Researcher: The target is adenosylcobinamide kinase from Eubacteriales, an enzyme of cobalamin biosynthesis. The binder is a helical miniprotein of 70 residues.

Target sequence: MILVTGGAFQGKKEYVIRQFGISTQEMTDGAECSWDELRQCRCLVHFHLFIKRMMEGGEDPSDLCEILMEENPDLIIVTNEVGYGIVPIERFEREYREKCGRICCEIAKEAEEVHRVICGIGQVIKRA

Starting binder: GRAAQIADLEEIKSFHEEWIAMFESDIQVVRENMTEENAGRVEGFIREALAYIAHDRRQIAEIERKIAAL

Co-folded model of the target and the binder:
């Protein structure tokens, strides 16, 4: 499992294409994907939006790391750092930021590699 | 109550403080990795990050005034 994080519009997709040889056709969008697509895809973009969809639908995303490690352990996960530069005032947005942070920390613990992207600059936080 | 209002304001203030620290760290990273190829993108990022820092500092000052008035 590989985790790629960074703020919105920091060039994470372009980084993943260069670094891992992923085509845009191999990218599944967490904003729209089904559970079956999530279980089968090579690269998931907008993972933070999949978490948001679960929470808005009344589902608890807390087990996502465990599910993905069991069902798609080689997944490349691309996600925004939710709330980067924004102070969450509303209750839902605070809960959402906290859930994303916890889930991403769990994924980072299990991942073989963790990359952070700023301005198209990739930093390898964790190596295999 | 007053104590609950202060606690809420202190939590919001701490978010602003965390973001200032994060932006300052990210500015350092991009400055250290600036090239001729990425200079325009890096300069744009720094300009935006400094604007966020200025906003966060204004919010902290406003929060401190609200706490002092309670």
């Amino acid at each position: 499992m590989i985790l790629v994080t960074g703020g919105a519009f920091q060039g994470k997709k372009e980084y993943v294409i260069r670094q891992f040889g992923i085509s845009t056709q191999e990218m599944t969008d967490g904003a729209e994907c089904s559970w079956d697509e999530l279980r089968q895809c090579r690269c998931l973009v907008h993972f933070h939006l999949f978490i948001k969809r679960m929470m808005e639908g009344g589902e608890d995303p807390s087990d996502l790391c465990e599910i993905l490690m069991e069902e798609n352990p080689d997944l490349i996960i691309v996600t925004n750092e939710v709330g980067y530069g924004i102070v969450p005032i509303e209750r839902f947005e605070r809960e959402y930021r906290e859930k994303c942070g916890r889930i991403c920390c769990e994924i980072a613990k299990e991942a073989e590699e963790v990359h952070r992207v700023i301005c198209g600059i990739g930093q390898v936080i964790k190596r295999a | 109550g007053r104590a609950a209002q202060i606690a809420d304001l202190e939590e919001i203030k701490s978010f602003h403080e965390e973001w200032i620290a994060m932006f300052e760290s990210d500015i350092q990273v991009v400055r250290e990795n600036m090239t001729e190829e990425n200079a325009g993108r890096v300069e744009g990022f720094i300009r935006e990050a400094l604007a966020y820092i200025a906003h966060d500092r204004r919010q902290i000052a406003e929060i401190e005034r609200k706490i002092a008035a309670l």

What does the site look like?

Modeller: The binder's first helix lies along a target loop running from Gly83 to Pro88, and reaches strands carrying Arg116, Ile118, Ile121 and Gln123. Target Arg97 sits on a neighbouring helix. All structures and binding effects here are computed, not measured.

Researcher: What happens with W19M, in the binder's first helix?

Modeller: Predicted affinity increases, and this candidate becomes the incumbent, the design that mutations build on. Binder Trp19 covered target Gly83 through Ile86 and hydrogen-bonded to the Ile86 backbone; methionine keeps only Tyr84 and Gly85. Binder Phe15 loses target Pro88 and Arg97, while binder Tyr52 gains Gly85. A slimmer, flexible side chain may let the second helix approach the loop.

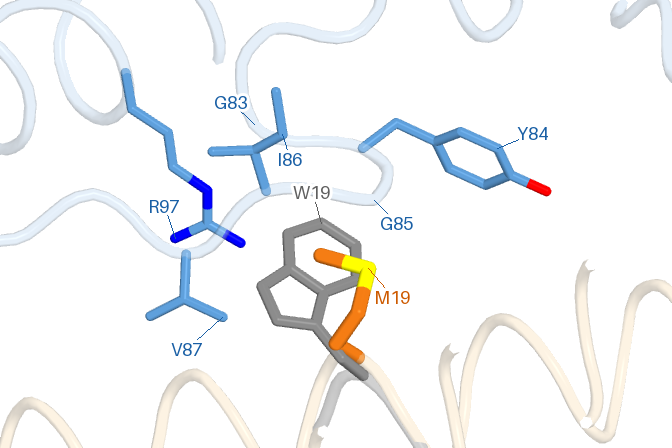
W19M beside the target's Gly83 to Val87 loop and Arg97, with the old side chain gray, the new one orange and target residues blue. Only one of the repeated predictions is pictured each time, with dashes for its possible hydrogen bonds; a bond that most other predictions lack is treated as absent in the text.

Researcher: And E18R, one position earlier?

Modeller: That is a predicted loss. Binder Glu18 formed a salt bridge with target Arg97. Arginine puts a positive charge there instead, so repulsion is the likely cost.

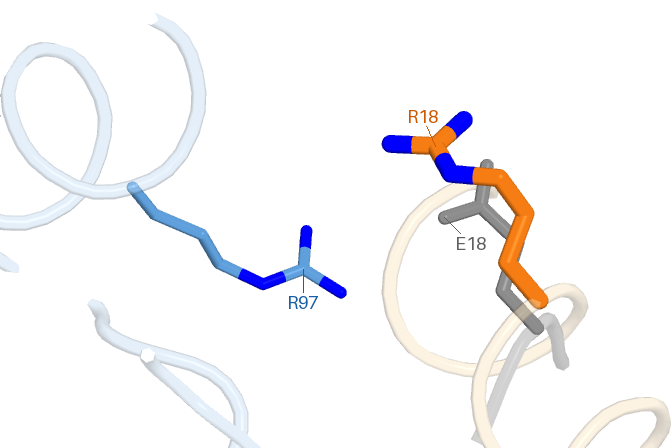
E18R next to target Arg97.

Researcher: How does F23H/V29L fare, further along that helix?

Modeller: The modelled interface deteriorates sharply. Binder Phe23 rested on target Tyr84 and Gly85, and binder Val29 on Ile118 and Gln123. The candidate has no reliable placement, so its contacts are unknown. Polar histidine may suit the loop poorly, but either mutation could be responsible.

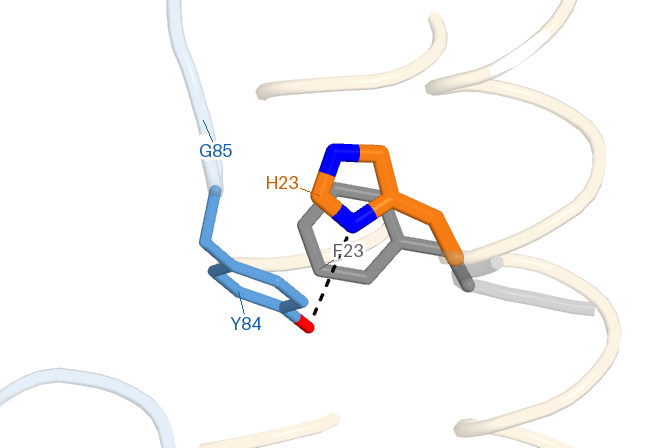
F23H with target Tyr84 and Gly85.

Researcher: What about V30I?

Modeller: It is predicted to be very damaging. Binder Val30 nestled against target Ile118 and Ile121, and with isoleucine the binding mode becomes uncertain. Perhaps there is little room for an extra carbon against these strands.

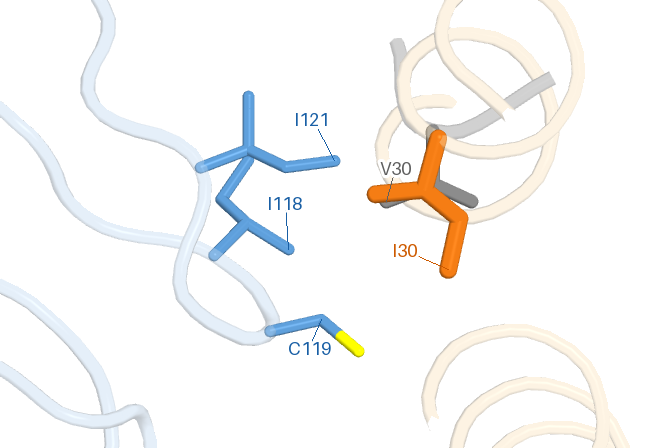
V30I near target Ile118, Cys119 and Ile121.

Researcher: What does R41Y do in the second helix?

Modeller: Predicted affinity decreases steeply. Binder Arg41 only grazed target Cys119, yet the tyrosine candidate cannot be positioned with confidence. That marginal contact doesn't explain so large an effect.

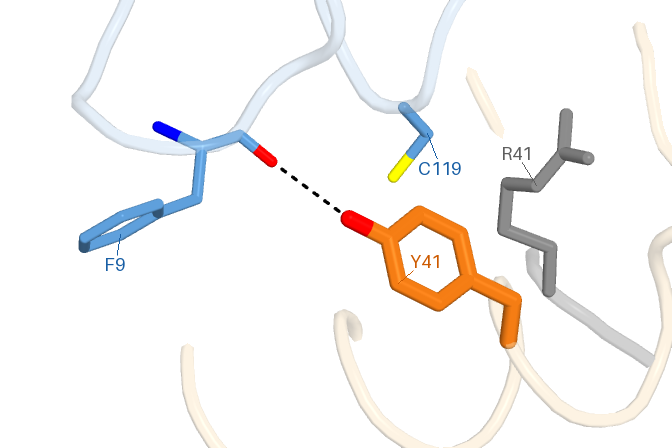
R41Y with target Phe9 and Cys119.

Researcher: And F23A?

Modeller: It is predicted to destabilize the complex severely, and no dependable arrangement emerges. Alanine removes the ring that lay against target Tyr84 and Gly85. Glycine leaves the loop backbone accessible, and a broad, flat side chain probably covers it as a methyl group cannot.

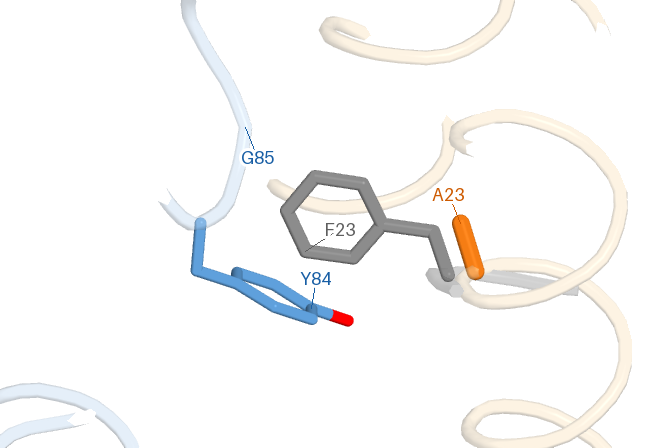
F23A beside target Tyr84 and Gly85.

Researcher: What comes of I12N, early in the first helix?

Modeller: The modelled interface deteriorates. Binder Ile12 brushed target Val87 and Arg94, while asparagine retains only a faint touch on Arg94. Even this peripheral position may benefit from a nonpolar side chain, and asparagine is also a poorer helix former.

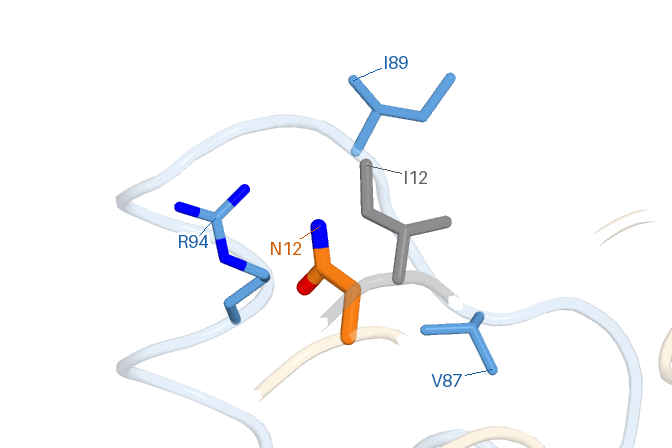
I12N near target Val87, Ile89 and Arg94.

Researcher: How about D26I?

Modeller: A large predicted loss follows, with no trustworthy geometry for the complex. Binder Asp26 hydrogen-bonded to target Tyr84, paired with the charge of Arg116 and leaned on Ile118, linking the loop to the strands. Isoleucine cannot supply those polar interactions, which probably accounts for the result.

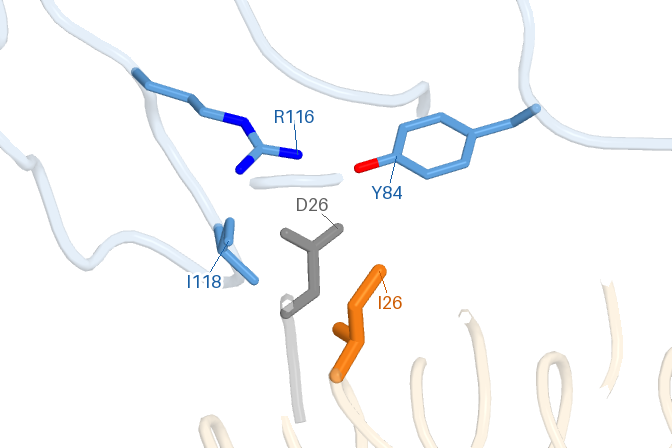
D26I among target Tyr84, Arg116 and Ile118.

Researcher: What is the effect of F15H?

Modeller: It is predicted to be tolerated, with no clear change, so the incumbent stays. Binder Phe15 contacted target Val87 and Arg94, and histidine keeps Val87. The phenyl ring itself appears dispensable.

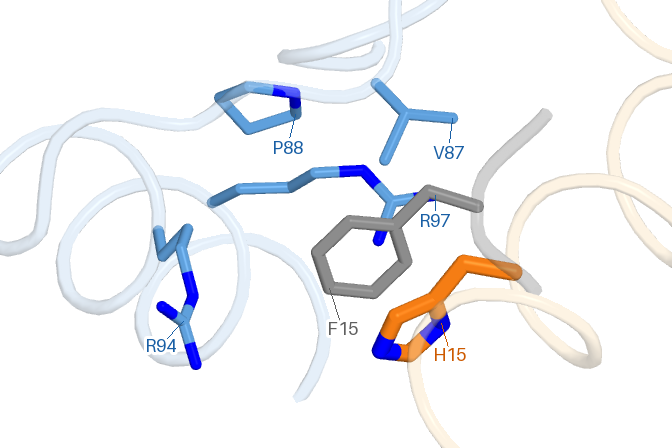
F15H with target Val87, Pro88, Arg94 and Arg97.

Researcher: And E18S?

Modeller: Predicted affinity is essentially unchanged, and the mutation is not kept. Serine gives up the salt bridge to target Arg97 and makes no lasting contact. Taken with E18R, this suggests that avoiding a positive charge matters more than keeping the bridge.

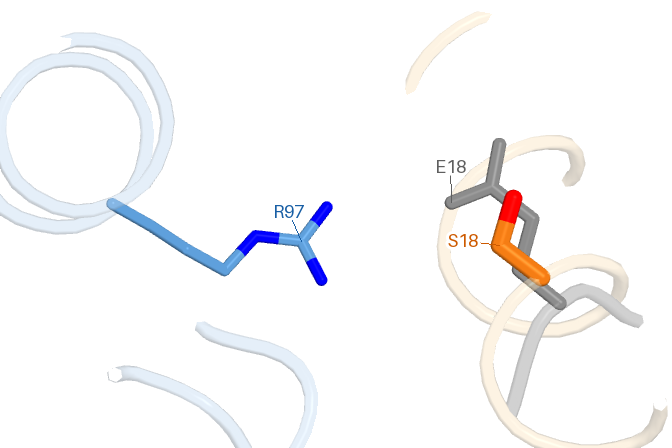
E18S beside target Arg97.

Researcher: What does F15L/V29I give?

Modeller: A predicted gain, and both mutations join W19M in the incumbent. Binder Leu15 still meets target Val87 and Arg94, and binder Ile29 still meets Ile118 and Gln123. Elsewhere, binder Ile12 settles onto target Arg94, while binder Met19 loses Gly85. The new nonpolar shapes may fit the same surfaces more snugly, but neither mutation can be credited alone.

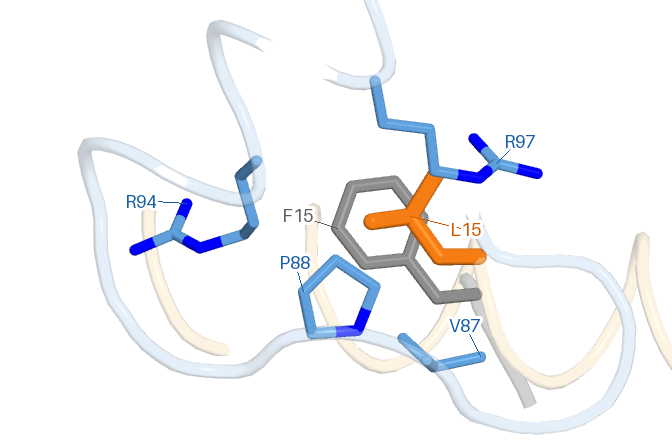
F15L near target Val87, Pro88, Arg94 and Arg97.

Researcher: How does M19Y/F23N compare with that?

Modeller: It is predicted to be highly damaging. Binder Met19 and Phe23 both lay against target Tyr84, with Phe23 also covering Gly85; where their replacements sit is unresolved. Losing the phenyl ring would fit the F23A result, though tyrosine's bulk could contribute too.

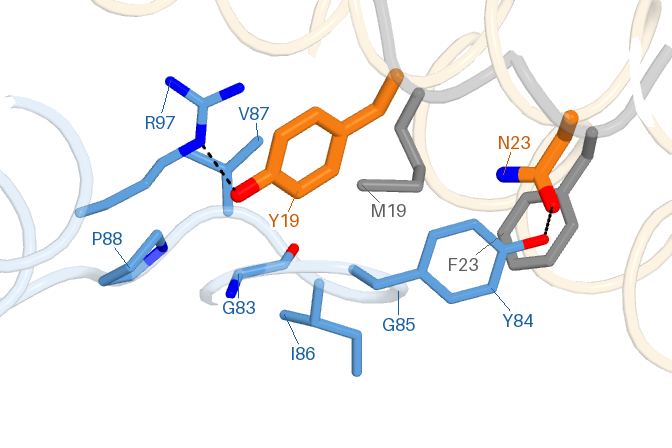
M19Y/F23N along the target loop from Gly83 to Pro88.

Researcher: What about V30L/N33D, at the far end of the first helix?

Modeller: Predicted affinity decreases greatly. Binder Leu30 keeps target Ile118 but trades Ile121 for Cys119. Binder Asn33 also rested on Ile121, whereas aspartate merely skims Gln123. Binder Ile29 loses Ile118 as well. New contacts form from binder Met19 to target Gly85, binder Phe45 to Tyr84, and binder Arg41 to the Cys119 backbone, but apparently don't compensate. Uncovering target Ile121 is a plausible cost.

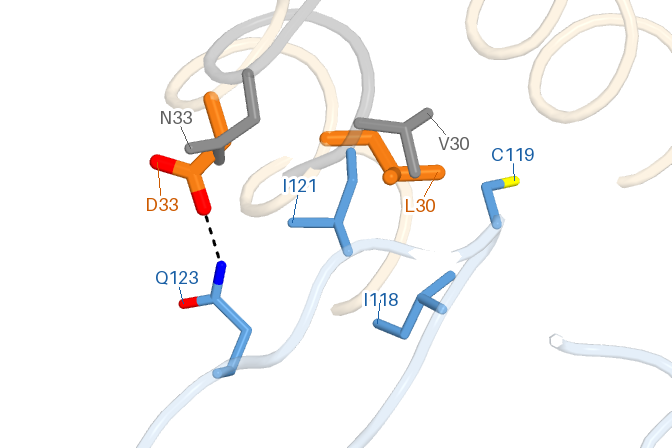
V30L/N33D with target Ile118, Cys119, Ile121 and Gln123.

Researcher: And E11Y/I12W, toward the other end?

Modeller: The pair is predicted to destabilize the complex. Binder Trp12 spreads beyond target Arg94 onto Val87, Pro88 and Ile89. However, binder Tyr11 replaces a salt bridge to Arg94 with a hydrogen bond to target Glu98, and binder Asp8 and Leu15 also lose Arg94. Disengaging that arginine may outweigh the added nonpolar coverage.

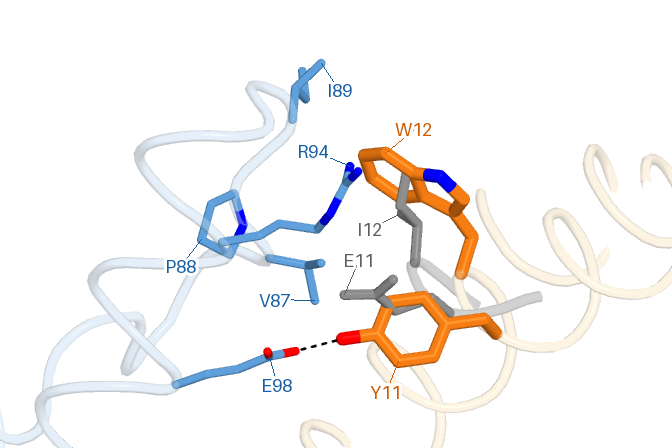
E11Y/I12W near target Val87, Pro88, Ile89, Arg94 and Glu98.

Researcher: What does V30L do by itself?

Modeller: The modelled interface deteriorates badly, so N33D isn't needed for a large loss. Leucine again holds target Ile118 and exchanges Ile121 for Cys119. Binder Met19 gains target Gly85, and binder Phe45 gains Gln10 and Tyr84. The longer side chain may shift the binder into a less favourable seating.

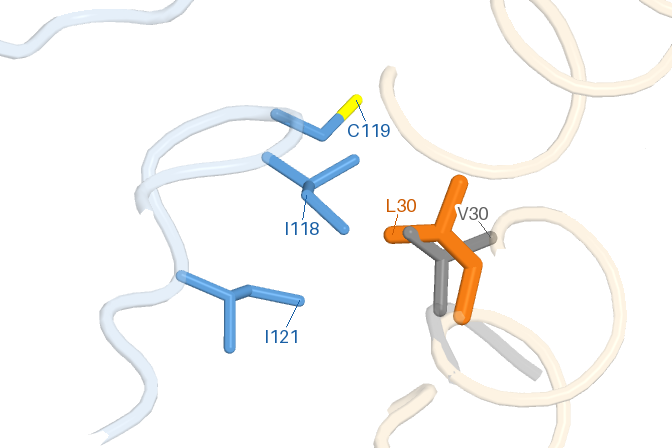
V30L beside target Ile118, Cys119 and Ile121.

Researcher: And V30I on the current incumbent?

Modeller: It brings a predicted loss, milder than on the earlier incumbent. Isoleucine retains target Ile118 and Ile121 and adds Cys119. Losing Ile121 therefore can't be the whole story at this position; excess size is an explanation that fits both replacements.

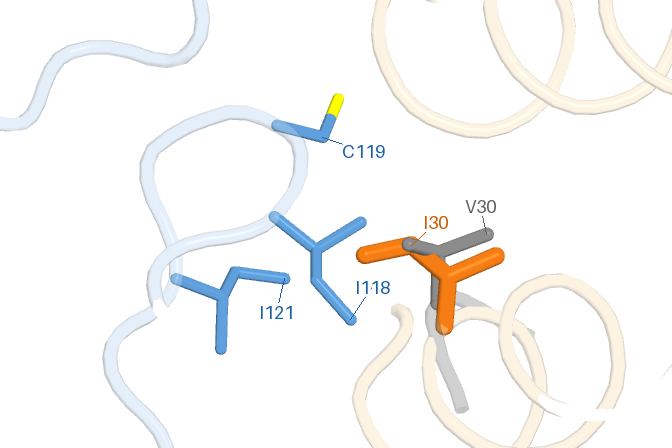
V30I with target Ile118, Cys119 and Ile121.

Researcher: What happens with M22I, midway along the first helix?

Modeller: The modelled interface improves, and the incumbent takes on the mutation. Binder Ile22 sits against target Tyr84 as methionine did, and binder Met19 now reaches Val87. The stiffer, branched side chain may steady the packing around the loop.

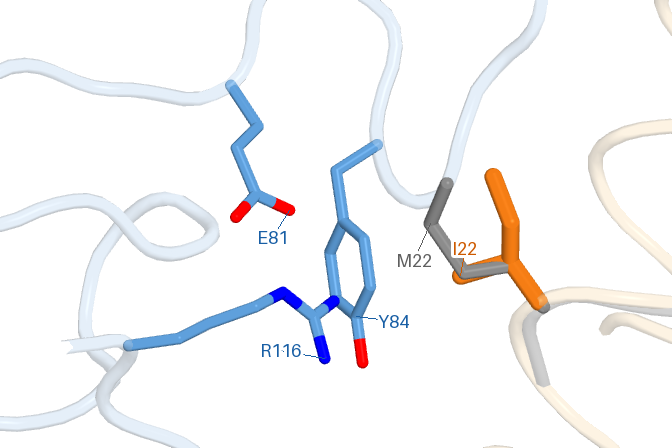
M22I near target Glu81, Tyr84 and Arg116.

Researcher: How does D8Q/E18R fare?

Modeller: It is predicted to destabilize the complex strongly. Binder Asp8, early in the first helix, formed salt bridges with target Arg91 and Arg94, and binder Glu18 with Arg97. Neither replacement holds a stable contact, and binder Ile12 loses Arg94. A more positive binder probably suits this arginine-rich helix poorly. E18R alone cost less on an earlier incumbent, hinting that Asp8 matters, but D8Q is not isolated.

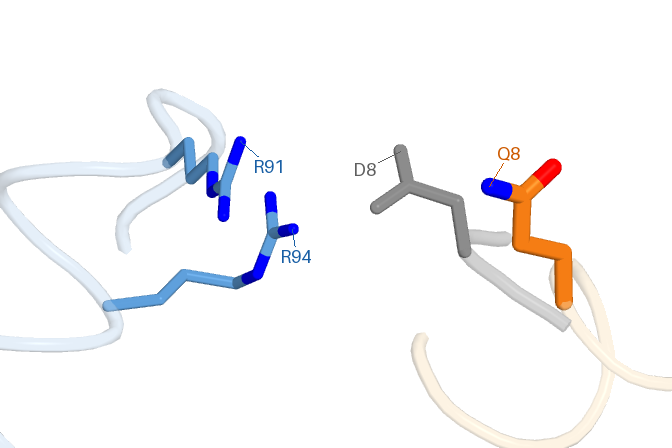
D8Q beside target Arg91 and Arg94.

Researcher: Which design is best overall?

Modeller: The one carrying F15L/W19M/M22I/V29I. It shows a large predicted gain over the start, and its interface is modelled with confidence.

Final binder: GRAAQIADLEEIKSLHEEMIAIFESDIQIVRENMTEENAGRVEGFIREALAYIAHDRRQIAEIERKIAAL

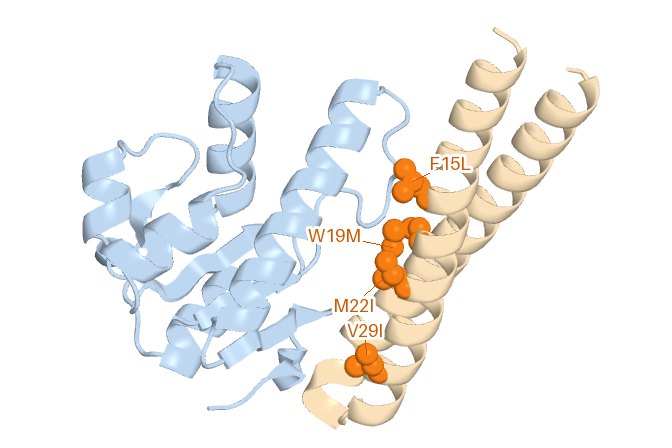
The final complex, with the target pale blue, the binder pale orange and the side chains that differ from the start as orange spheres.

Researcher: So what does this target want from a binder?

Modeller: The predictions favour a closely fitted nonpolar face with well-placed acids. At its centre, binder Phe23 covers target Tyr84 and Gly85, while binder Asp26 ties Tyr84 to Arg116. Around them, medium aliphatic side chains suit the loop: methionine over tryptophan at binder position 19, and isoleucine over methionine at 22. Binder Leu15 and Ile29 are supported as a pair.

Against target Ile118 and Ile121, binder position 30 does best as valine. The second helix adds aromatic cover, with Phe45 on target Ile118 and Cys119 and Tyr52 on Gly85 and Ile86, though neither binder residue is tested by mutation. Facing target Arg91 and Arg94, the predictions favour keeping binder Asp8, Glu11 and nonpolar Ile12, with the evidence for those acids coming only from paired mutations.

They disfavour a positive charge at binder position 18, a small or polar residue at 23, a nonpolar replacement for the acid at 26, extra bulk at 30 and tyrosine at 41. Fit and charge appear to matter more for predicted affinity than simply touching more of the target.